A binder for this site on a peptidase S24/S26A/S26B/S26C domain-containing protein from an unclassified Mucilaginibacter must cover hydrophobic side chains while satisfying the backbone amides and carbonyls exposed beside them. Burying the first is favorable, but burying the second without a partner is costly.

The target sequence is MHGFKPNFDPPQRAGHKQGRFVKVVNPLGCLEYADGAKIDLHKELTGNKHTVELMPVHTNIMRPSGLHHGGMIIVDKSLKPKRGNIVVVRYNDAIVIRRIERSLTHWALVADNPREEKLLLGEFADYQLIGVVTHAIKPCR

The starting design, a 71-residue minibinder, is MDIFDEIPKEKSNNFKYLLYFAFKQKNELFFKLLIKYYKKYKNKDKEEQKKILLELLEELDKNNLIEIEKI

In silico complex, binder last:
């Protein structure tokens, strides 16, 4: 029965600190660490180049979460999705962007817009995970 | 302007969307960065193209031309 309750703990990235925080071969890395916010973003973007995809957003269905029409998202295909993640899924031959939710009896894909019907992830649902959304991108202003 | 003639006609929608952002902002630095990175990007395989796109996004964010938000 363990397969019926997915593990929502994030398995990725949590322990990449040793060696990465102190670049043994690059003493100039000290300057990068002085701007910690930029350093963290750099590590996230460059460390996942092989499993990361940049995708356009053609909908406002997840706008409250920062995903707006005309923007883009960074999608990580190596991440195991968990409850509350925003994911890109092929559902019944359509590409959708939704949040993973646990209903009383099923897992579901939900939009931020409550007028949108929940997409159930039952045994007979035709879906394929494309990846987990990790970042949203929009132009300044 | 001839910037559109230098952008690939291929199915690489990512550069096309970034070009749209640059056009809406009418920002010369944005266009210069797109041209610079496109010259590195063209004629590369898909994995190298992804790497170059991510480097471009980081530089655009550094110059406050886009906002990248972790979610």
């Amino acid at each position: 029965m363990h397969g019926f309750k997915p593990n929502f703990d994030p398995p990725q990235r949590a322990g990449h600190k040793q060696g990465r925080f102190v670049k043994v071969v690059n003493p100039l890395g000290c300057l990068e660490y002085a701007d910690g916010a930029k350093i963290d973003l750099h590590k996230e973007l460059t460390g996942n180049k092989h499993t990361v995809e940049l995708m356009p957003v053609h909908t406002n269905i997840m706008r409250p979460s920062g995903l707006h029409h005309g923007g883009m998202i960074i999608v990580d295909k190596s991440l195991k999705p968990k409850r509350g993640n925003i994911v890109v899924v092929r559902y019944n031959d359509a590409i959708v962007i939704r949040r993973i939710e646990r209903s009383l009896t099923h897992w579901a894909l939900v939009a931020d817009n409550p007028r949108e019907e929940k997409l159930l992830l039952g045994e007979f649902a035709d879906y394929q995970l494309i990846g987990v959304v990790t970042h949203a991108i929009k132009p300044c202003r | 302007m001839d910037i559109f003639d230098e952008i690939p006609k291929e199915k690489s929608n990512n550069f096309k969307y970034l070009l749209y952002f640059a056009f809406k902002q009418k920002n010369e630095l944005f266009f210069k960065l797109l041209i610079k990175y496109y010259k590195k990007y063209k004629n590369k395989d898909k994995e190298e193209q992804k790497k170059i796109l991510l480097e471009l996004l980081e530089e655009l964010d550094k110059n406050n031309l886009i906002e990248i938000e972790k979610i």

Every structure and outcome here comes from computation, and none from an assay. Initially, the binder's first helix lies across target Leu54, Pro56 and Met72, its third helix touches His42, Leu54 and Ile137, and its C-terminal segment pairs with the target backbone from Thr134 to Cys140. Swaps always refer to binder positions.

Trial 1 is K50Q, in the third helix, where lysine only grazes target His50 and Val52. Predicted affinity increases, and this becomes the running best. The glutamine hydrogen-bonds to the backbone of target Asn48, His50, Thr51 and Val52, and the pose shifts to bring binder Leu54 and Leu57 onto target Leu41. An amide both donates and accepts hydrogen bonds, which probably suits this exposed backbone better than lysine does.

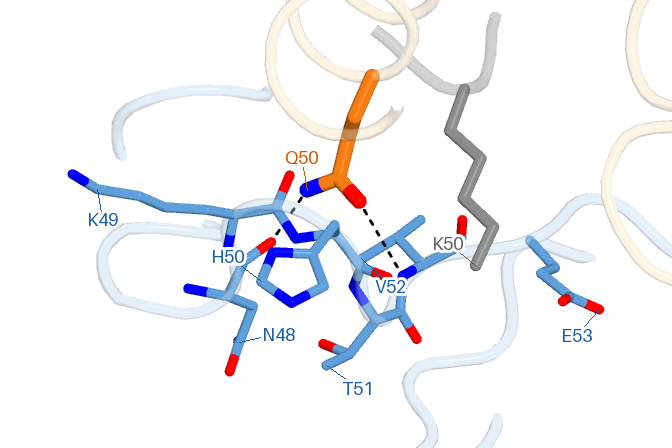
K50Q beside target Asn48 to Glu53, with the old side chain gray, the new one orange and target residues blue. These views use one predicted model apiece and draw its polar contacts as dashes; the description keeps to bonds found in a majority of the models.

Trial 2, I71F, replaces the terminal isoleucine, which rests on target Leu67, Ile86 and Thr134 to Ala136. The swap is predicted to weaken binding. The ring reaches target Ser65 and Val133 as well, but binder Leu54 leaves target Leu41 and His42. Accommodating the larger group may displace the binder elsewhere.

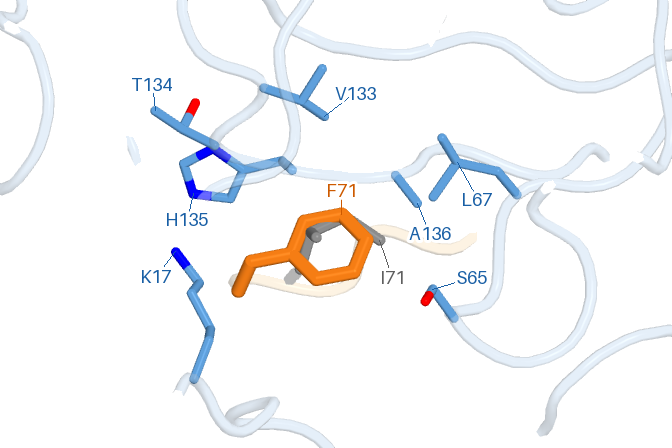
I71F with target Ser65, Leu67 and Val133 to Ala136.

Trial 3 combines L54N and K62L in the third helix. The leucine lies against target Leu41, His42 and Leu45, and the lysine against Lys38. The result is a predicted loss. Asn54 hydrogen-bonds to the target Leu45 backbone but gives up Leu41 and His42, while Leu62 finds no lasting partner. Lost hydrophobic cover is a plausible cause, though the swaps are not separated.

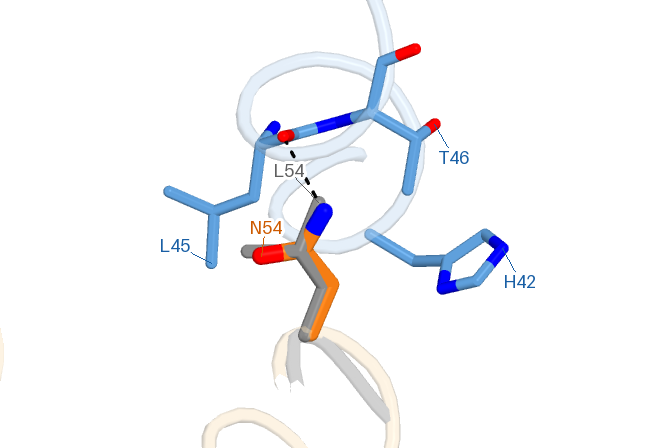
L54N with target His42, Leu45 and Thr46, the old binder superposed on the new pose.

Trial 4, I7W, changes a loop residue with no regular target contact. It is predicted to be neutral, and the running best stands. Tryptophan also stays clear of the target, so its extra surface presumably goes unused.

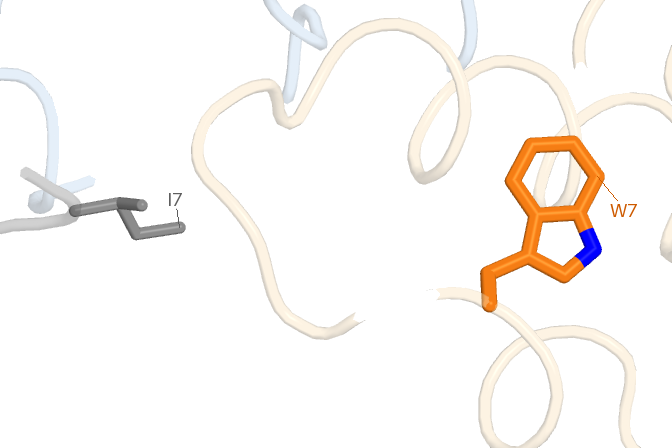
I7W, the old binder superposed on the new pose, with no target residue near enough to draw.

Trial 5 makes Y17N and K24Q in the first helix. The tyrosine covers target Leu54, Pro56 and Met72, whereas the lysine has no persistent contact. Predicted affinity is essentially unchanged, and neither swap is kept. Asn17 hydrogen-bonds to the target Leu54 backbone, perhaps offsetting the lost ring, and Gln24 just brushes Gly70.

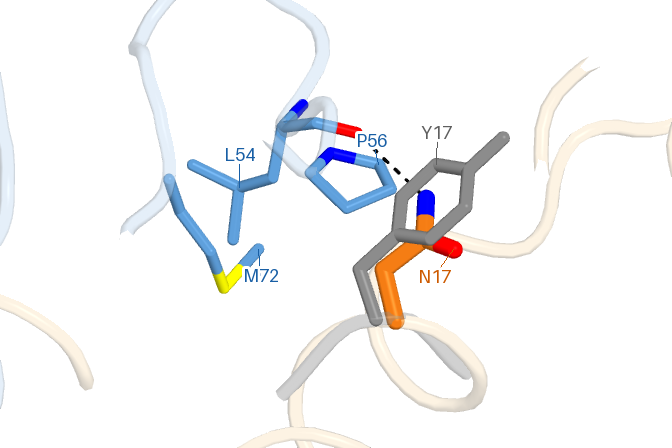
Y17N with target Leu54, Pro56 and Met72, the old binder superposed on the new pose.

Trial 6 pairs K9I, at a loop position off the interface, with N14V, whose first-helix asparagine touches target Leu54 and hydrogen-bonds to its backbone. Together they are predicted to be deleterious. Ile9 remains uninvolved, and Val14 still touches the leucine but has no polar side chain to offer. The missing hydrogen bond is the likelier explanation.

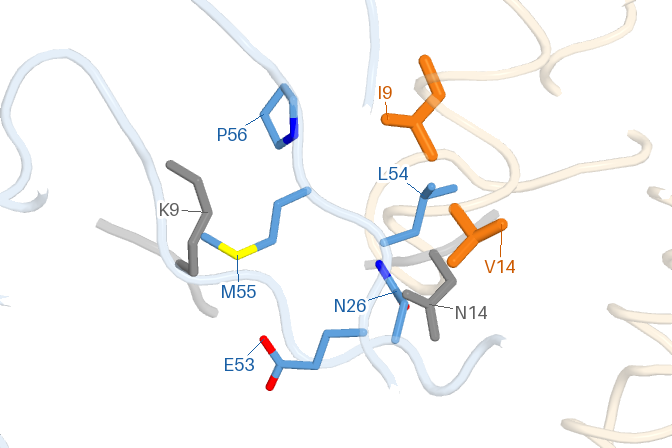
N14V and K9I, with target Asn26 and Glu53 to Pro56.

Trial 7 shortens two strand residues through I68V and K70A. The isoleucine contacts target Ile39, Leu41 and His135, and the lysine lies along His135. Predicted affinity decreases. Val68 retains only His135, and Ala70 scarcely reaches Thr134 and His135. Backbone pairing apparently needs side-chain packing to support it, although either truncation could be responsible.

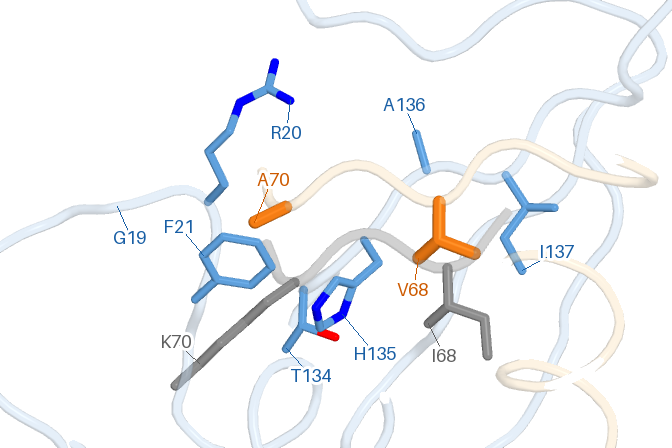
K70A and I68V, with target Gly19 to Phe21 and Thr134 to Ile137.

Trial 8, I71L, returns to the terminal isoleucine on target Leu67, Ile86 and Thr134 to Ala136. The prediction shows no real change, so isoleucine stays. Leucine exchanges target Ile86 for Val133 and keeps the backbone bond to Thr134. Set beside phenylalanine, this suggests a pocket suited to medium-sized aliphatic groups.

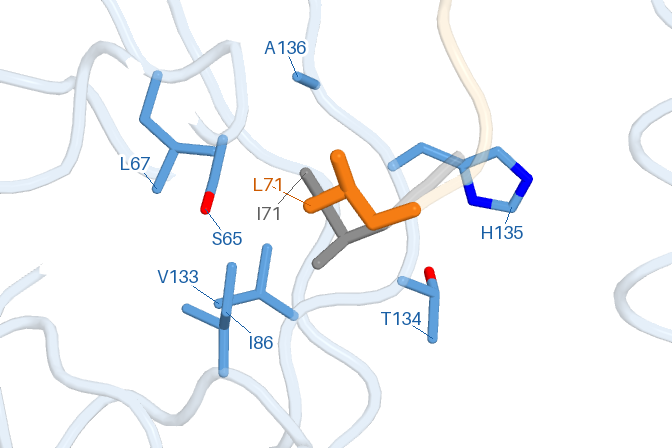
I71L with target Ser65, Leu67, Ile86 and Val133 to Ala136, the old binder superposed on the new pose.

Trial 9 joins Y17N with E55D. The tyrosine covers target Leu54, Pro56 and Met72, and the third-helix glutamate lightly touches His42. The pair is predicted to strengthen binding, and both swaps enter the running best. Asn17 bonds to the target Leu54 backbone, this time also touching Pro56 and Met72, and Asp55 hydrogen-bonds to His42. Since Y17N was neutral alongside K24Q, the shorter acid may contribute, but no trial tests it alone.

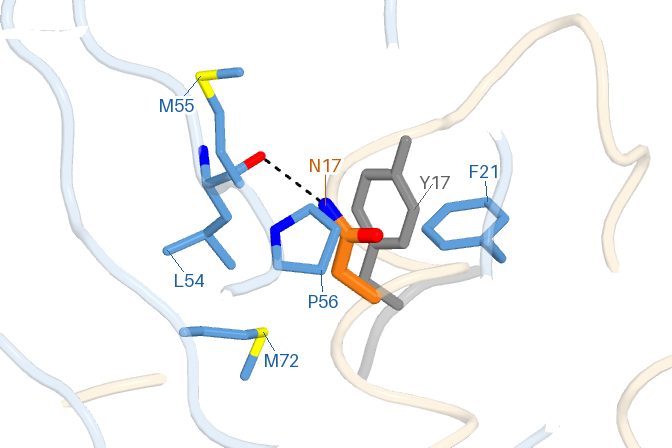
Y17N with target Phe21, Leu54 to Pro56 and Met72, the old binder superposed on the new pose.

Trial 10 introduces Q50F and E58D. The glutamine bonds to the backbone of target Lys49, Thr51 and Val52, while the third-helix glutamate bonds to that of Leu41, close to the like-charged Asp40. A large predicted loss follows. Phe50 settles against target Leu45, Asn48, Lys49 and Val52 without hydrogen bonds, and Asp58 loses steady contact. Removing two polar anchors probably outweighs the new packing.

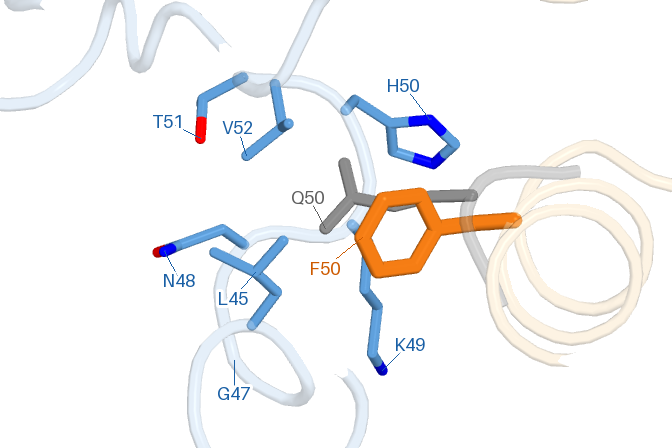
Q50F with target Leu45 and Gly47 to Val52.

Trial 11 applies Y20W and K24T to the first helix, where the tyrosine has no consistent partner and the lysine skims target Gly70. Predicted affinity holds level. Neither replacement engages the target, so both positions seem peripheral.

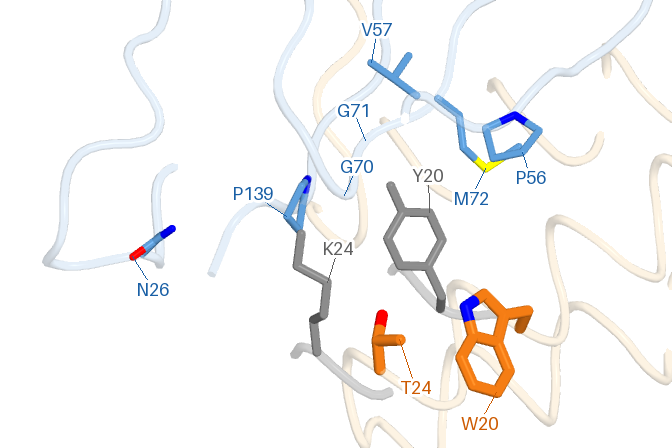
Y20W and K24T, with target Asn26, Pro56, Val57, Gly70 to Met72 and Pro139.

Trial 12 couples N14D with Q50F, replacing the amides that bond to the target backbone at Leu54 and at Lys49, Thr51 and Val52, respectively. This is predicted to weaken binding. Asp14 hardly touches target Leu54, and Phe50 again offers only packing. Neither side chain can donate a conventional hydrogen bond, a likely handicap against backbone carbonyls, though their shares of the loss are unknown.

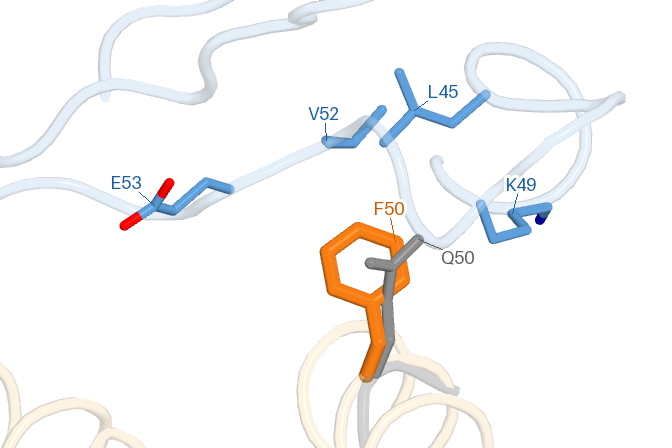
Q50F with target Leu45, Lys49, Val52 and Glu53, the old binder superposed on the new pose.

Trial 13, F23L, alters a first-helix residue that makes no sustained target contact. The predicted effect is neutral. Leucine is equally detached, consistent with a position outside the interface.

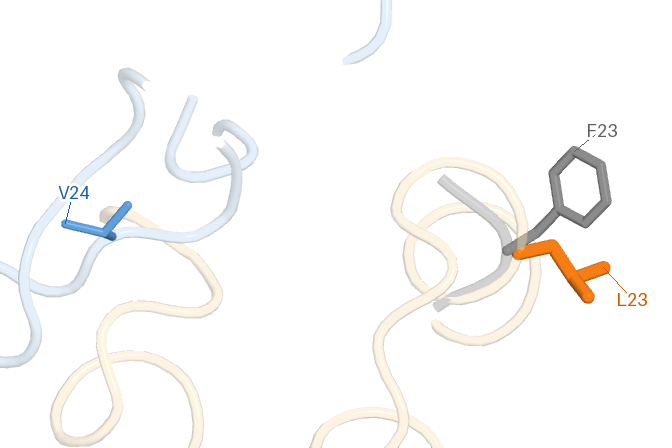
F23L with target Val24.

Trial 14 makes D55Y and N64R. The aspartate hydrogen-bonds to target His42, and the loop asparagine sits at the edge of Cys140. Predicted affinity barely moves, and neither is adopted. Tyr55 lies against the histidine, and Arg64 remains marginal. Ring packing may substitute for the hydrogen bond, which therefore does not appear essential.

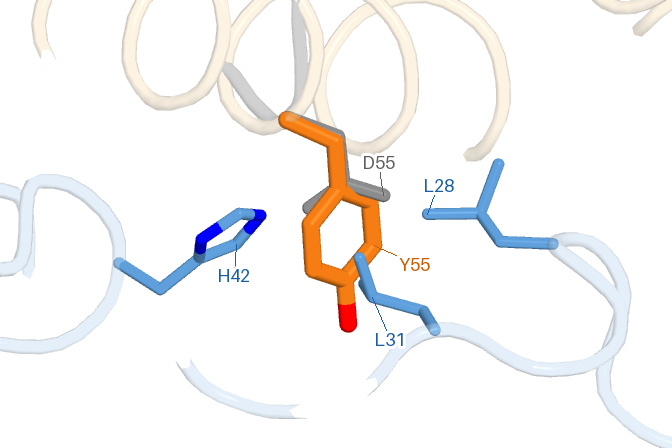
D55Y with target Leu28, Leu31 and His42, the old binder superposed on the new pose.

Trial 15 combines L53Y, in the third helix, with N64V. The old residues only graze target Leu54 and Cys140, respectively. Predicted affinity decreases sharply. No reliable pose emerges, so contacts cannot explain the result. Tyrosine might crowd the interface, or valine might disfavor a loop conformation open to asparagine and arginine.

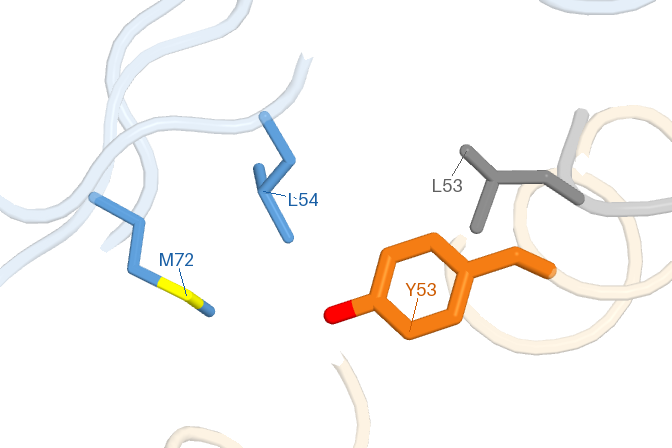
L53Y with target Leu54 and Met72.

Trial 16 brings N13S and K62R, whose original residues make glancing contact with target Glu53 and Lys38, respectively. The pair is predicted to be neutral. Ser13 drifts out of contact, and Arg62 just reaches target Ala34 and Lys38, so little seems to be gained or surrendered.

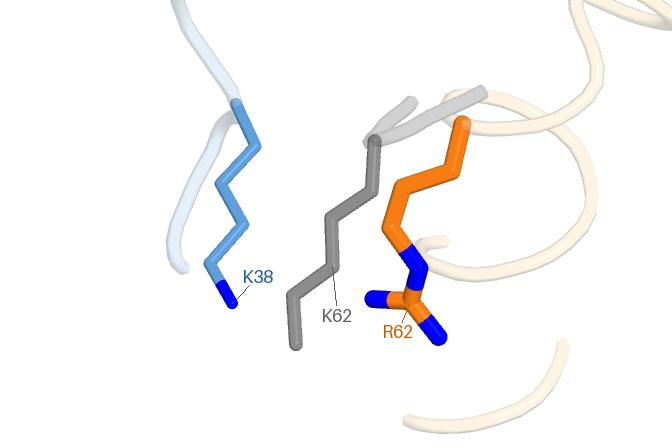
K62R with target Lys38.

Trial 17 makes Q25V, in the first helix, and L65I, in the loop before the strand. Both old residues hydrogen-bond to the target Cys140 backbone, the leucine through its own main chain. The predicted gain is large, and both are kept. Val25 trades its bond for packing on target Pro139, while Ile65 preserves the main-chain bond. As the pose shifts, binder Asn14 gains a bond to the target Val52 backbone and Lys51 meets target His42. A nonpolar partner for the proline may seat the binder better, but neither swap can be credited alone.

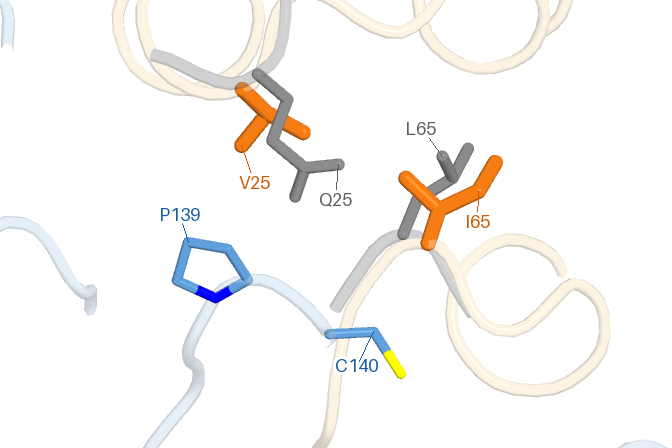
Q25V and L65I with target Pro139 and Cys140, the old binder superposed on the new pose.

The overall best carries Y17N, Q25V, K50Q, E55D and L65I. Its interface is modelled with confidence, and its predicted affinity is far above that of the start.

Its sequence is MDIFDEIPKEKSNNFKNLLYFAFKVKNELFFKLLIKYYKKYKNKDKEEQQKILLDLLEELDKNNIIEIEKI

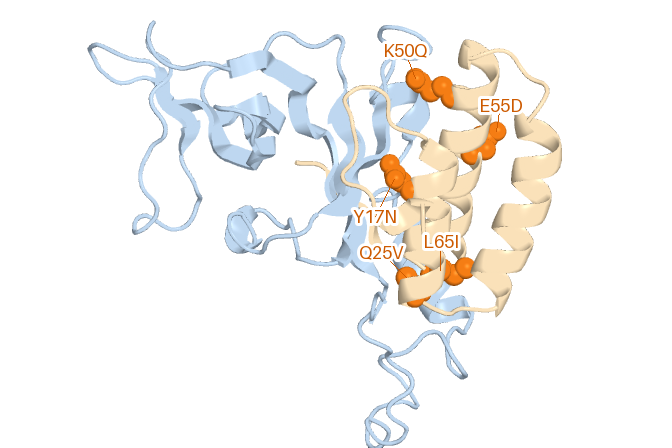
The final complex, with the target pale blue, the binder pale orange and side chains that differ from the start as orange spheres.

The predictions favor a binder that answers this target's exposed backbone with polar groups. Gln50, facing target Lys49 to Val52, has the clearest support, followed by Asn14 against Val52 and Leu54. Binder Glu58 reaches the target Leu41 backbone, while position 17 accepts asparagine or tyrosine, and position 55 aspartate or tyrosine. Binder residues 65, 67, 69 and 71 pair their main chain with target Cys140, Lys138, Ala136 and Thr134.

Around these bonds, the predictions favor well-fitted hydrophobic groups: binder Leu54, Leu57 and Ile68 over target Leu41, Phe21 and Val25 against target Pro139, and isoleucine or leucine at binder position 71. They disfavor phenylalanine at 71 and, on the evidence of paired swaps only, replacing the amides at 14 and 50, making 54 polar, shortening 58, 68 or 70, and combining Tyr53 with Val64. The swaps tried at binder positions 7, 13, 20, 23 and 24, which have little or no target contact, offer no predicted benefit.